The surface that the nanobody covered on its target, a DUF3303 domain-containing protein from Burkholderiaceae, was mostly helical and rich in aromatic side chains. It also took in several charged residues, a short stretch of strand and some proline-containing loops. All structures and binding outcomes described here were computed, and none was measured.

Target sequence: MTKLWMLNIQGPDDVVAAPSKEDADKVASAFNAYWSAYLAKQRAQSVADGRNPDHWPTVTAVVIEWDGSASEHAESVAKYWPEYAEYLKFDAARTGASS

Starting nanobody sequence: QVQLVESGGGMVQPGGSLRLSCAASGFNFSAYWMSWVRRAPGKGPEWVSYIWSKSGYTLYADSVKGRFTISRDNAKNTLYLQMNSLKPEDTALYYCARSLPAFDDFAYWGQGTQVTVSS

Modelled complex:
Amino acid sequence: MTKLWMLNIQGPDDVVAAPSKEDADKVASAFNAYWSAYLAKQRAQSVADGRNPDHWPTVTAVVIEWDGSASEHAESVAKYWPEYAEYLKFDAARTGASS
Amino acid sequence: QVQLVESGGGMVQPGGSLRLSCAASGFNFSAYWMSWVRRAPGKGPEWVSYIWSKSGYTLYADSVKGRFTISRDNAKNTLYLQMNSLKPEDTALYYCARSLPAFDDFAYWGQGTQVTVSS
Repeated sequence: MTKLWMLNIQGPDDVVAAPSKEDADKVASAFNAYWSAYLAKQRAQSVADGRNPDHWPTVTAVVIEWDGSASEHAESVAKYWPEYAEYLKFDAARTGASS
Repeated sequence: QVQLVESGGGMVQPGGSLRLSCAASGFNFSAYWMSWVRRAPGKGPEWVSYIWSKSGYTLYADSVKGRFTISRDNAKNTLYLQMNSLKPEDTALYYCARSLPAFDDFAYWGQGTQVTVSS
């Protein structure tokens, strides 16, 4: 169990190391649900305003294996992961409001 | 502990320019996505612009695209909004915010800086 994992954020072309594959999978799912809904809303507003909806990008998190050093992985987790983990809060609010 | 302090607002004629600044402290600024949000008199918050933490990728509301430029200086813990070709409808209290602007969960934002565009 020496494999290390990250999110590759397609669109902005960011990467962020994840503490585990399980955490990466959970956050990627929440991130994708959030951004697909947000961008769909923006596209719909652009259509309503008579503007081209296609200028809005697609933003998608993909879980892939880390290809750097373990020390670089740890630094990326410490620096960047906390913001990405916050997507679980948004997902919990979304699923908790399902009535 | 988290503080966001906006500055650079003022009165300007239509077609003018202003540069807003947001000084951040009490958190790891470079690790957070940052945004500008504005609130016109009697209206709810309107998202203006967004900048990603690592790549510096930017998004803009349709109403400001091509006129406003968001940027950040991670060494100075400062977020900027360059506002050109200002219009009366840009009149608002401008806030910087940590995290994503389309969410009801603005954990932190500043007190705002007033921009007034009138002839």

Residues were numbered sequentially along each chain, without an antibody numbering scheme. In the starting model, the binder's CDR1 lay against target Lys79 and Glu83, with its Trp33 among target Phe31, Trp35, Tyr84 and Tyr87. CDR2 reached target Pro12, Asp14, Val15 and Trp35, while Leu100 of CDR3 met target Tyr34, Trp35 and Tyr87. The framework added contacts around target His55 and Trp56. Each design was made from, and compared with, the best one so far, called the reference, which at first was the starting nanobody.

Tyr57Leu, in CDR2, was predicted to be deleterious. The tyrosine had rested against target Pro12 and Pro57, and with leucine the complex could not be modelled with confidence. Aromatic faces pair well with proline rings, so a shorter, branched side chain was plausibly a poor substitute.

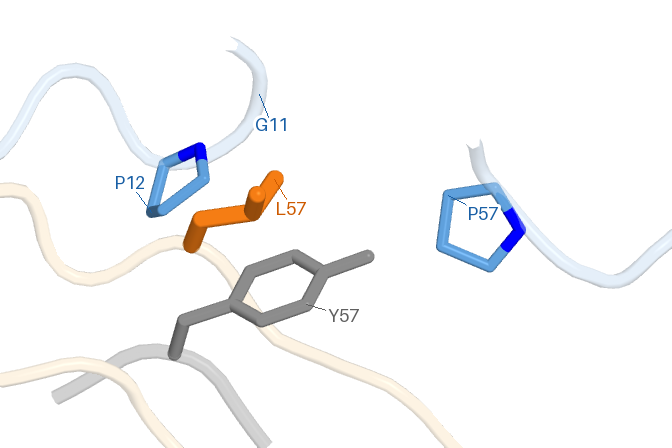
Tyr57Leu beside target Gly11, Pro12 and Pro57, with the old side chain in gray, the new one in orange and target residues in blue. The close-ups each come from a single predicted structure, whose polar contacts are dashed; a bond that most other predictions lack is treated as absent in the text.

Ser55Lys came out behind in the prediction. This CDR2 serine had hydrogen-bonded to target Asp14 through both its backbone and its hydroxyl, whereas the lysine design had no reliable placement. Although lysine complements aspartate in charge, its long side chain probably could not reproduce such close-range bonding.

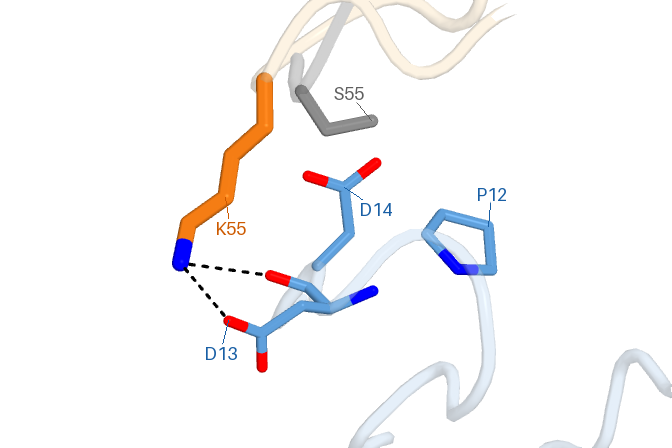
Ser55Lys next to target Pro12, Asp13 and Asp14.

Asn28Asp + Phe103Leu was predicted to bind better and became the reference. In CDR3, Phe103 had only grazed target Tyr34, but leucine settled against it. Binder Ser55 also gained a hydrogen bond to the backbone of target Pro12, and binder Leu100 and Pro101 picked up target Phe90 and Trp35, respectively. Position 28 in CDR1 remained at the edge of contact with target Lys79. A better-seated CDR3 or an acid near that lysine could each have helped, and the pair did not separate them.

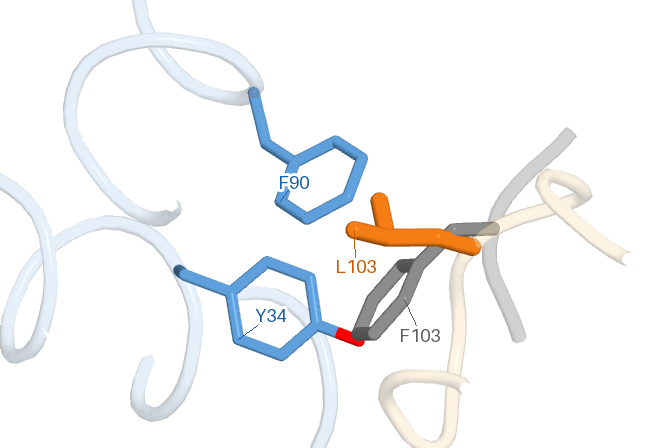
Phe103Leu with target Tyr34 and Phe90.

With Tyr57Leu + Leu103Phe, predicted affinity was far lower. Binder Tyr57 had lain against target Pro12 and binder Leu103 against target Tyr34, and no dependable binding mode emerged once both were replaced. This agreed with the earlier result for Tyr57Leu, although the share owed to the returning phenylalanine was uncertain.

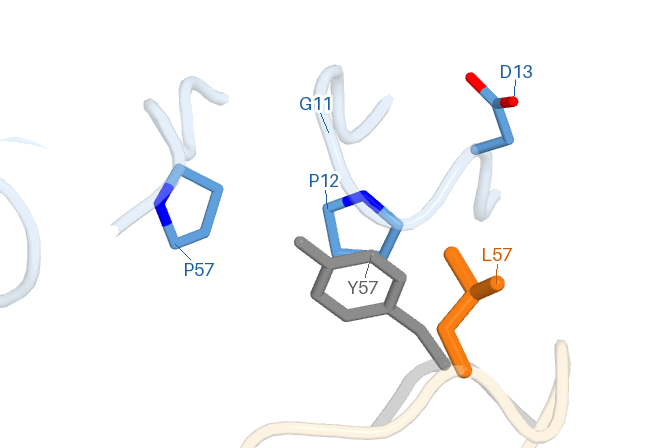
Tyr57Leu, laid onto the earlier design's pose, near target Gly11, Pro12, Asp13 and Pro57.

Leu100Ile was predicted to be neutral, and the reference kept its leucine. Isoleucine held the contact with target Tyr87 but gave up target Phe90, and neighbouring binder Pro101 came away from target Trp35. This aromatic patch apparently tolerated different branching in a hydrophobic side chain of the same size.

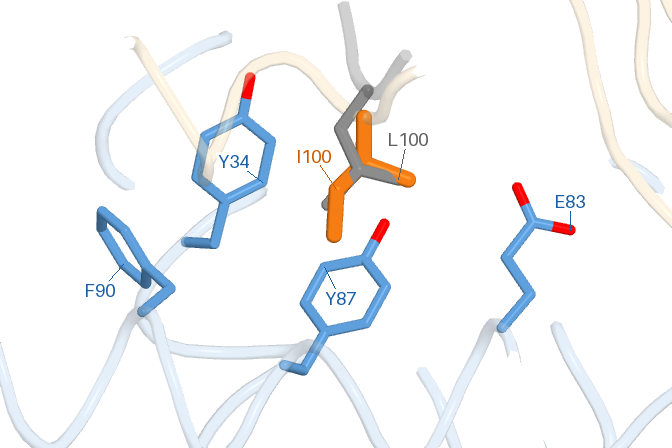
Leu100Ile among target Tyr34, Glu83, Tyr87 and Phe90.

The Leu103Arg design was predicted to bind worse. Where leucine had leaned on target Tyr34, arginine found no lasting partner, and framework Asp62 lost its hydrogen bond to target His55. A long, charged side chain seemed less suited to this aromatic surface than a compact, nonpolar one.

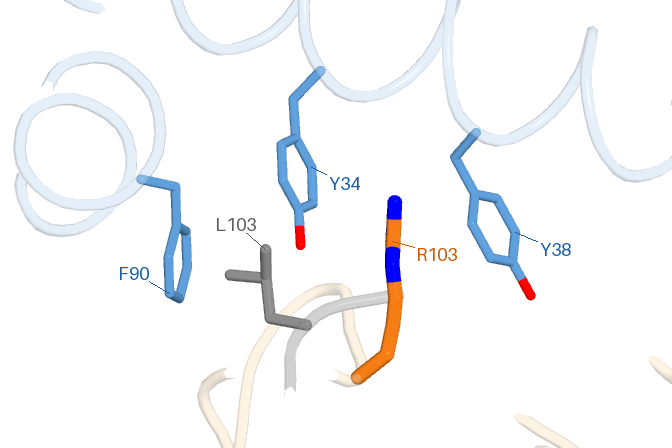
Leu103Arg near target Tyr34, Tyr38 and Phe90.

Lys54Asn, in CDR2, lowered the predicted affinity. Like lysine, asparagine bonded to the backbone of target Val15 and touched target Tyr80. It also added packing and a hydrogen bond with target Asp14, against which binder Ser55 now packed too. Farther away, however, binder Asp62 lost its bond to target His55 and binder Leu100 parted from target Phe90. The local contacts did not explain the result, though the distant losses may have contributed.

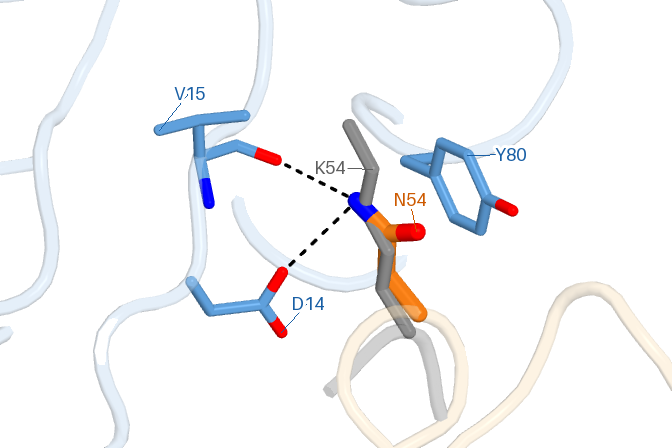
Lys54Asn with target Asp14, Val15 and Tyr80.

Ser53Lys + Leu100Phe fell far behind in the prediction. Ser53 of CDR2 had only skimmed target Tyr80 and Glu83, while binder Leu100 had fitted against target Tyr87 and Phe90. The altered nanobody could not be placed reliably. Both changes added bulk, so crowding was a reasonable guess, but neither could be singled out.

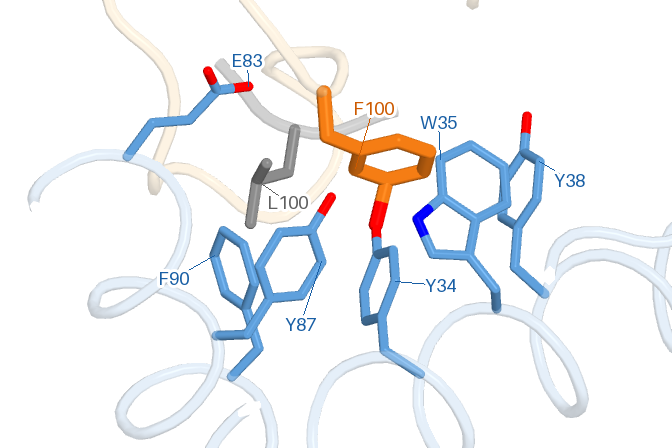
Leu100Phe amid target Tyr34, Trp35, Tyr38, Glu83, Tyr87 and Phe90.

Ala31His was predicted to be strongly deleterious. The methyl group of this CDR1 alanine had sat directly against target Lys79, and histidine left the binding geometry unresolved. There was probably too little room for a ring so close to the target helix.

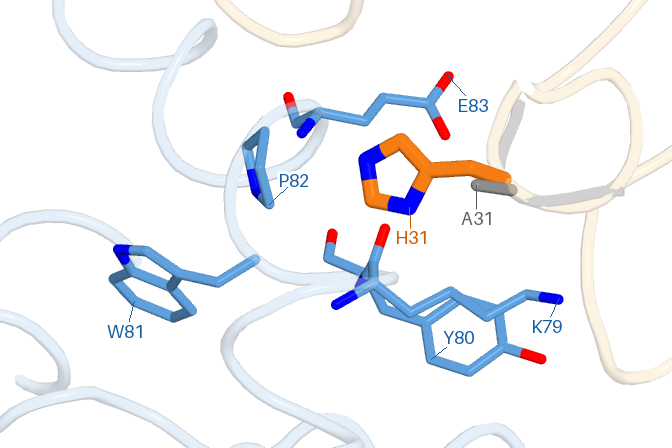
Ala31His, laid onto the earlier design's pose, beside target Lys79, Tyr80, Trp81, Pro82 and Glu83.

For Ala31Asn + Leu100Ile, predicted binding was much worse. No trustworthy model showed what became of the old contacts, those of binder Ala31 with target Lys79 and of binder Leu100 with target Tyr87 and Phe90. Since Leu100Ile alone had been neutral on this same reference, the likelier cause was asparagine, which is larger and more polar than alanine.

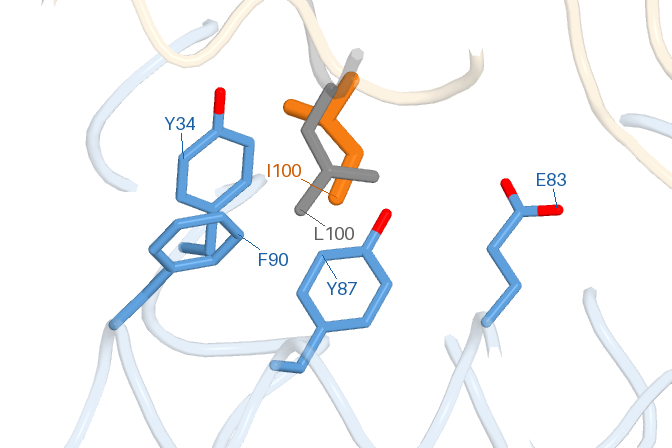
Leu100Ile shown with target Tyr34, Glu83, Tyr87 and Phe90.

Ala31Tyr came out far behind in the prediction. With a phenol ring replacing the methyl against target Lys79, the nanobody found no convincing position. Histidine, asparagine and tyrosine differ in chemistry but are all bigger than alanine, which made limited space the simplest shared explanation.

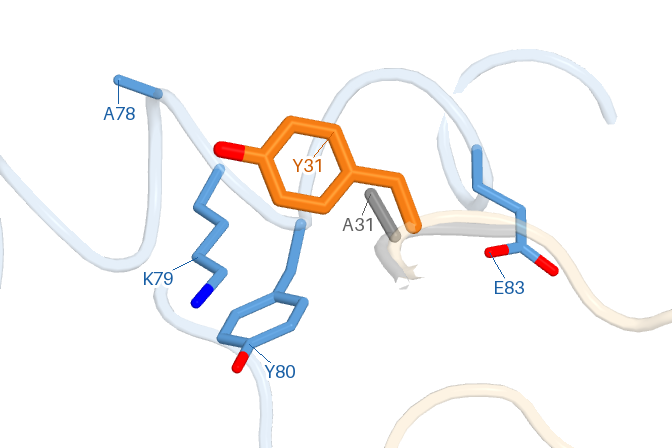
Ala31Tyr alongside target Ala78, Lys79, Tyr80 and Glu83.

Asp28Tyr gave a lower predicted affinity. Aspartate had been in marginal contact with target Lys79, whereas tyrosine made no consistent contact, and binder Ser30 lost its hydrogen bond to that lysine. The small, acidic residue may have helped to hold the lysine near CDR1 even without touching it closely.

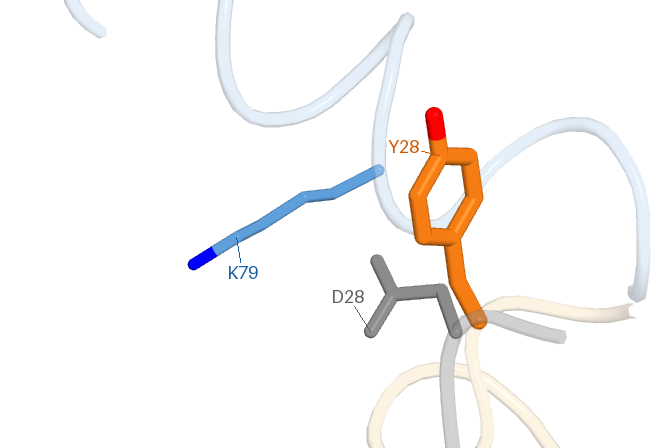
Asp28Tyr and target Lys79.

Leu100Ala was predicted to be deleterious. Leucine had reached target Tyr87 and Phe90, but alanine kept no stable hold on the target. Taken with the neutral isoleucine result, this suggested that the position needed enough hydrocarbon to span the gap to the aromatic rings.

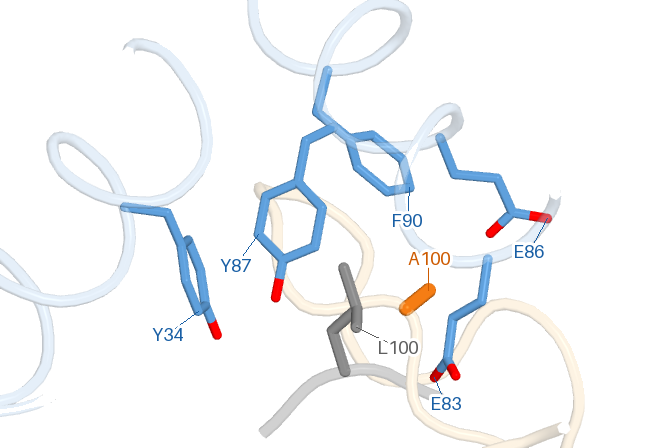
Leu100Ala with target Tyr34, Glu83, Glu86, Tyr87 and Phe90.

Trp52Phe + Lys54Arg, both in CDR2, was predicted to bind worse. The smaller ring at position 52 retained target Pro12 but lost target Trp35. Arginine lay against target Val15 and Tyr80 without the hydrogen bond that lysine had made to the Val15 backbone. Binder Lys65 and Leu100 also drew away from target His55 and Phe90, respectively. Each change looked conservative, yet each removed a specific interaction, so either could have been responsible.

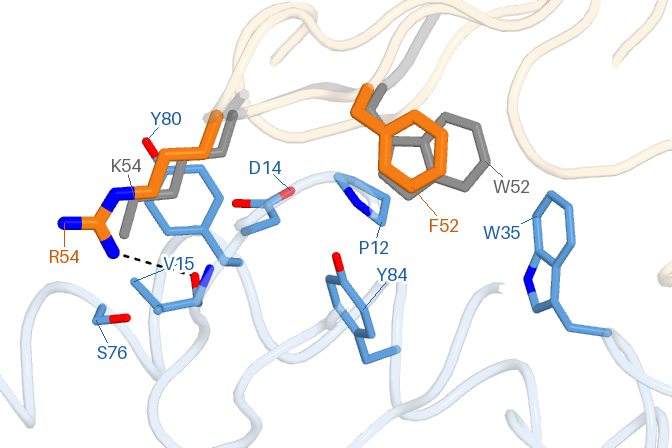
Trp52Phe + Lys54Arg among target residues including Pro12, Val15, Trp35 and Tyr80.

The prediction put Ser30Asp + Tyr57Arg behind the reference. Binder Asp30 turned a hydrogen bond with target Lys79 into a salt bridge, binder Arg57 still touched target Pro12, and binder Leu100 gained target Trp35. Against that, binder Ser55 lost its bond to the backbone of target Pro12, and framework Asp62 and Lys65 stopped packing against target Trp56 and His55, respectively. The new charge pair apparently did not offset these losses, although its own effect was not isolated.

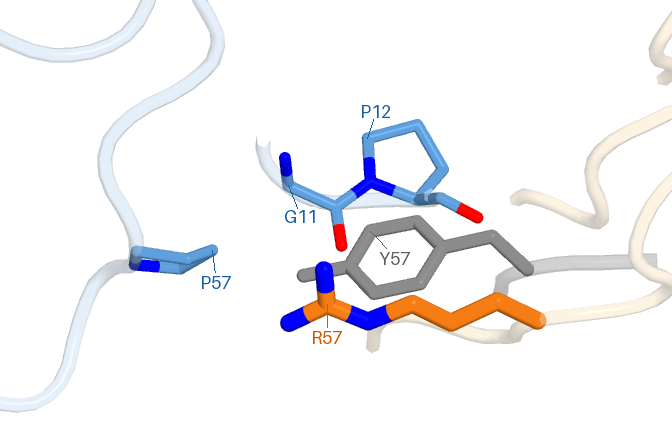
Tyr57Arg near target Gly11, Pro12 and Pro57.

With Tyr32Arg + Ser55Ala, predicted affinity dropped steeply. Tyr32 of CDR1 had rested on target Glu83, and binder Ser55 had hydrogen-bonded to target Asp14 and the backbone of target Pro12. The new model was too uncertain to read. Alanine lacks the hydroxyl used in that network, a plausible cost, but exchanging the tyrosine ring for arginine could also have mattered.

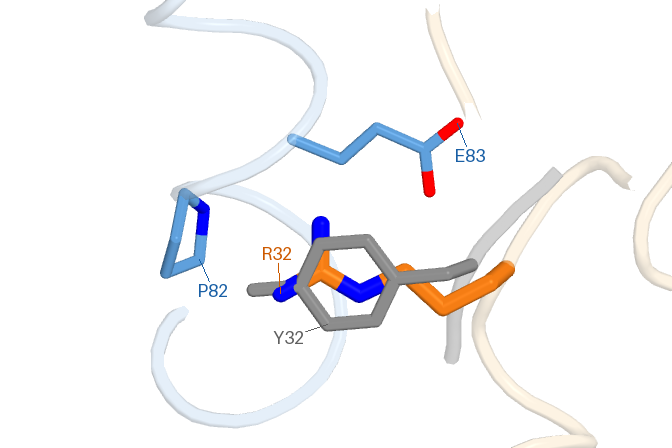
Tyr32Arg beside target Pro82 and Glu83.

Trp33Gly + Ala102Pro came out far ahead in the prediction and became the reference. Glycine gave up the tryptophan's packing against target Phe31, Trp35, Glu83, Tyr84 and Tyr87, keeping only the backbone hydrogen bond to Glu83. In CDR3, Ala102 had touched target Tyr34 and bonded to it through its backbone. Proline met target Tyr38 instead, and binder Pro101 took over the backbone bond. Framework Asp62 lost its contact with target Trp56. These contacts hardly explained so large a gain. The tryptophan may have been crowding the interface, or proline may have reshaped CDR3, but neither change was made alone.

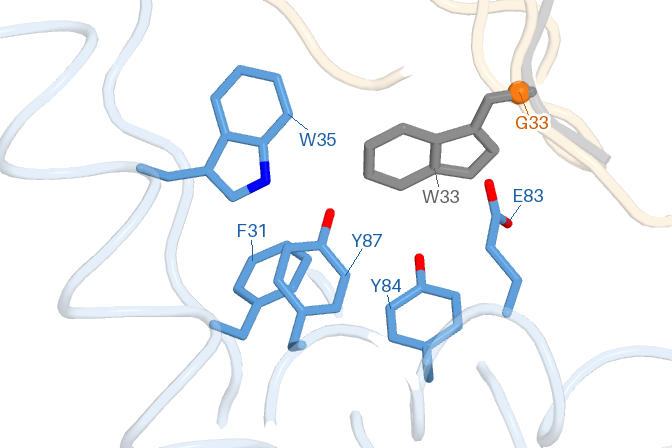
Trp33Gly with target Phe31, Trp35, Glu83, Tyr84 and Tyr87.

Pro102Gly was predicted to be beneficial and was carried into the reference. Glycine lost the proline's contact with target Tyr38 and made no persistent one of its own. Elsewhere in CDR3, however, Arg98 formed a salt bridge with target Glu86, and Leu103 gained packing against target Tyr34 and Phe90. Glycine permits backbone angles that proline cannot adopt, which probably let the rest of the loop settle onto the helices.

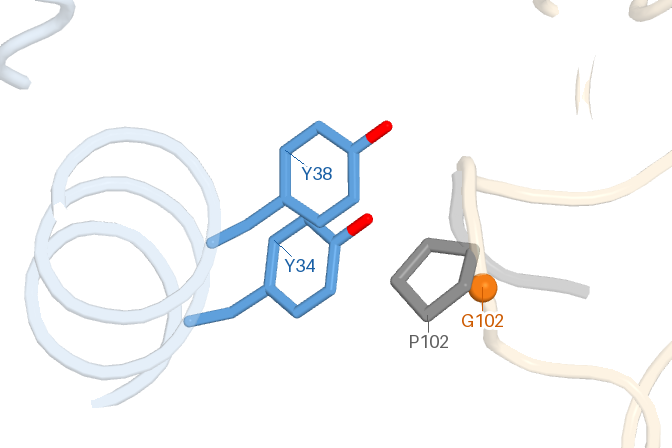
Pro102Gly near target Tyr34 and Tyr38.

Trp52Tyr + Leu100Ile was predicted to bind worse and was not kept. Tyrosine maintained contact with target Pro12 and Trp35 but no longer reached target Val59. Isoleucine preserved the contacts with target Tyr34, Tyr87 and Phe90, and binder Ser53 gained a hydrogen bond to target Glu83. The smaller ring was the likelier cause, although Leu100Ile had been found neutral only on an earlier reference.

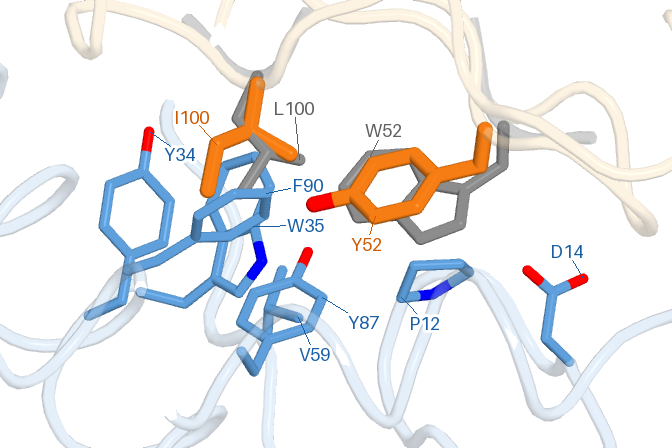
Trp52Tyr + Leu100Ile among target residues including Pro12, Tyr34, Trp35, Val59, Tyr87 and Phe90.

The best design of the series differed from the start by Asn28Asp + Trp33Gly + Ala102Gly + Phe103Leu. It was predicted to bind far better than the starting nanobody, and its interface was modelled with confidence.

Final nanobody sequence: QVQLVESGGGMVQPGGSLRLSCAASGFDFSAYGMSWVRRAPGKGPEWVSYIWSKSGYTLYADSVKGRFTISRDNAKNTLYLQMNSLKPEDTALYYCARSLPGLDDFAYWGQGTQVTVSS

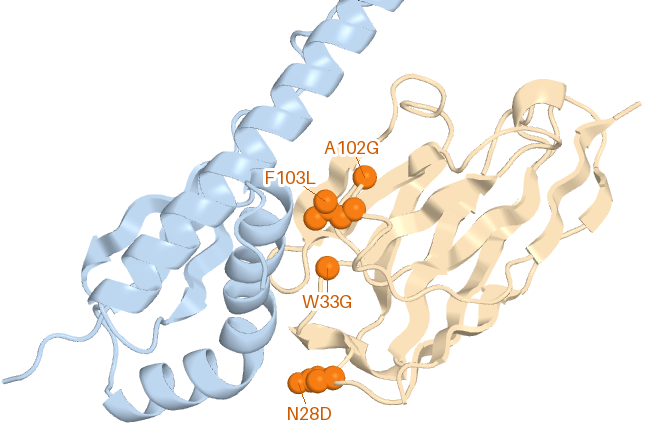
The whole final complex, with the target in pale blue, the binder in pale orange and the side chains that differ from the start as orange spheres.

Along the target's Lys79 and Glu83, the predictions favored a CDR1 with small residues at positions 31 and 33. Binder Ala31 fitted against Lys79, supported in the final model by a salt bridge from binder Asp28 and a hydrogen bond from binder Ser30. Binder Tyr32 and the backbone of Gly33 held Glu83, although that glycine was only introduced as part of a pair. In CDR2, they favored large aromatics, Trp52 and Tyr57, around target Pro12, together with well-placed hydrogen-bond donors: binder Lys54 for the backbone of target Val15, and binder Ser55 for target Asp14 and the Pro12 backbone.

Over the target's Tyr34, Tyr87 and Phe90, the predictions favored medium-sized aliphatic side chains in CDR3, namely leucine or isoleucine at position 100 and leucine at 103, with a flexible glycine at 102. Binder Arg98, Pro101 and Phe106 extended this patch, while framework Trp47, Asp62 and Lys65 covered the region around target His55 and Trp56. The predictions argued against enlarging binder Ala31, trimming Leu100 to alanine, or placing tyrosine at 28, asparagine at 54, lysine at 55, leucine at 57 or arginine at 103. Designs with a smaller ring at binder position 52 also fell behind, each time in company with another change.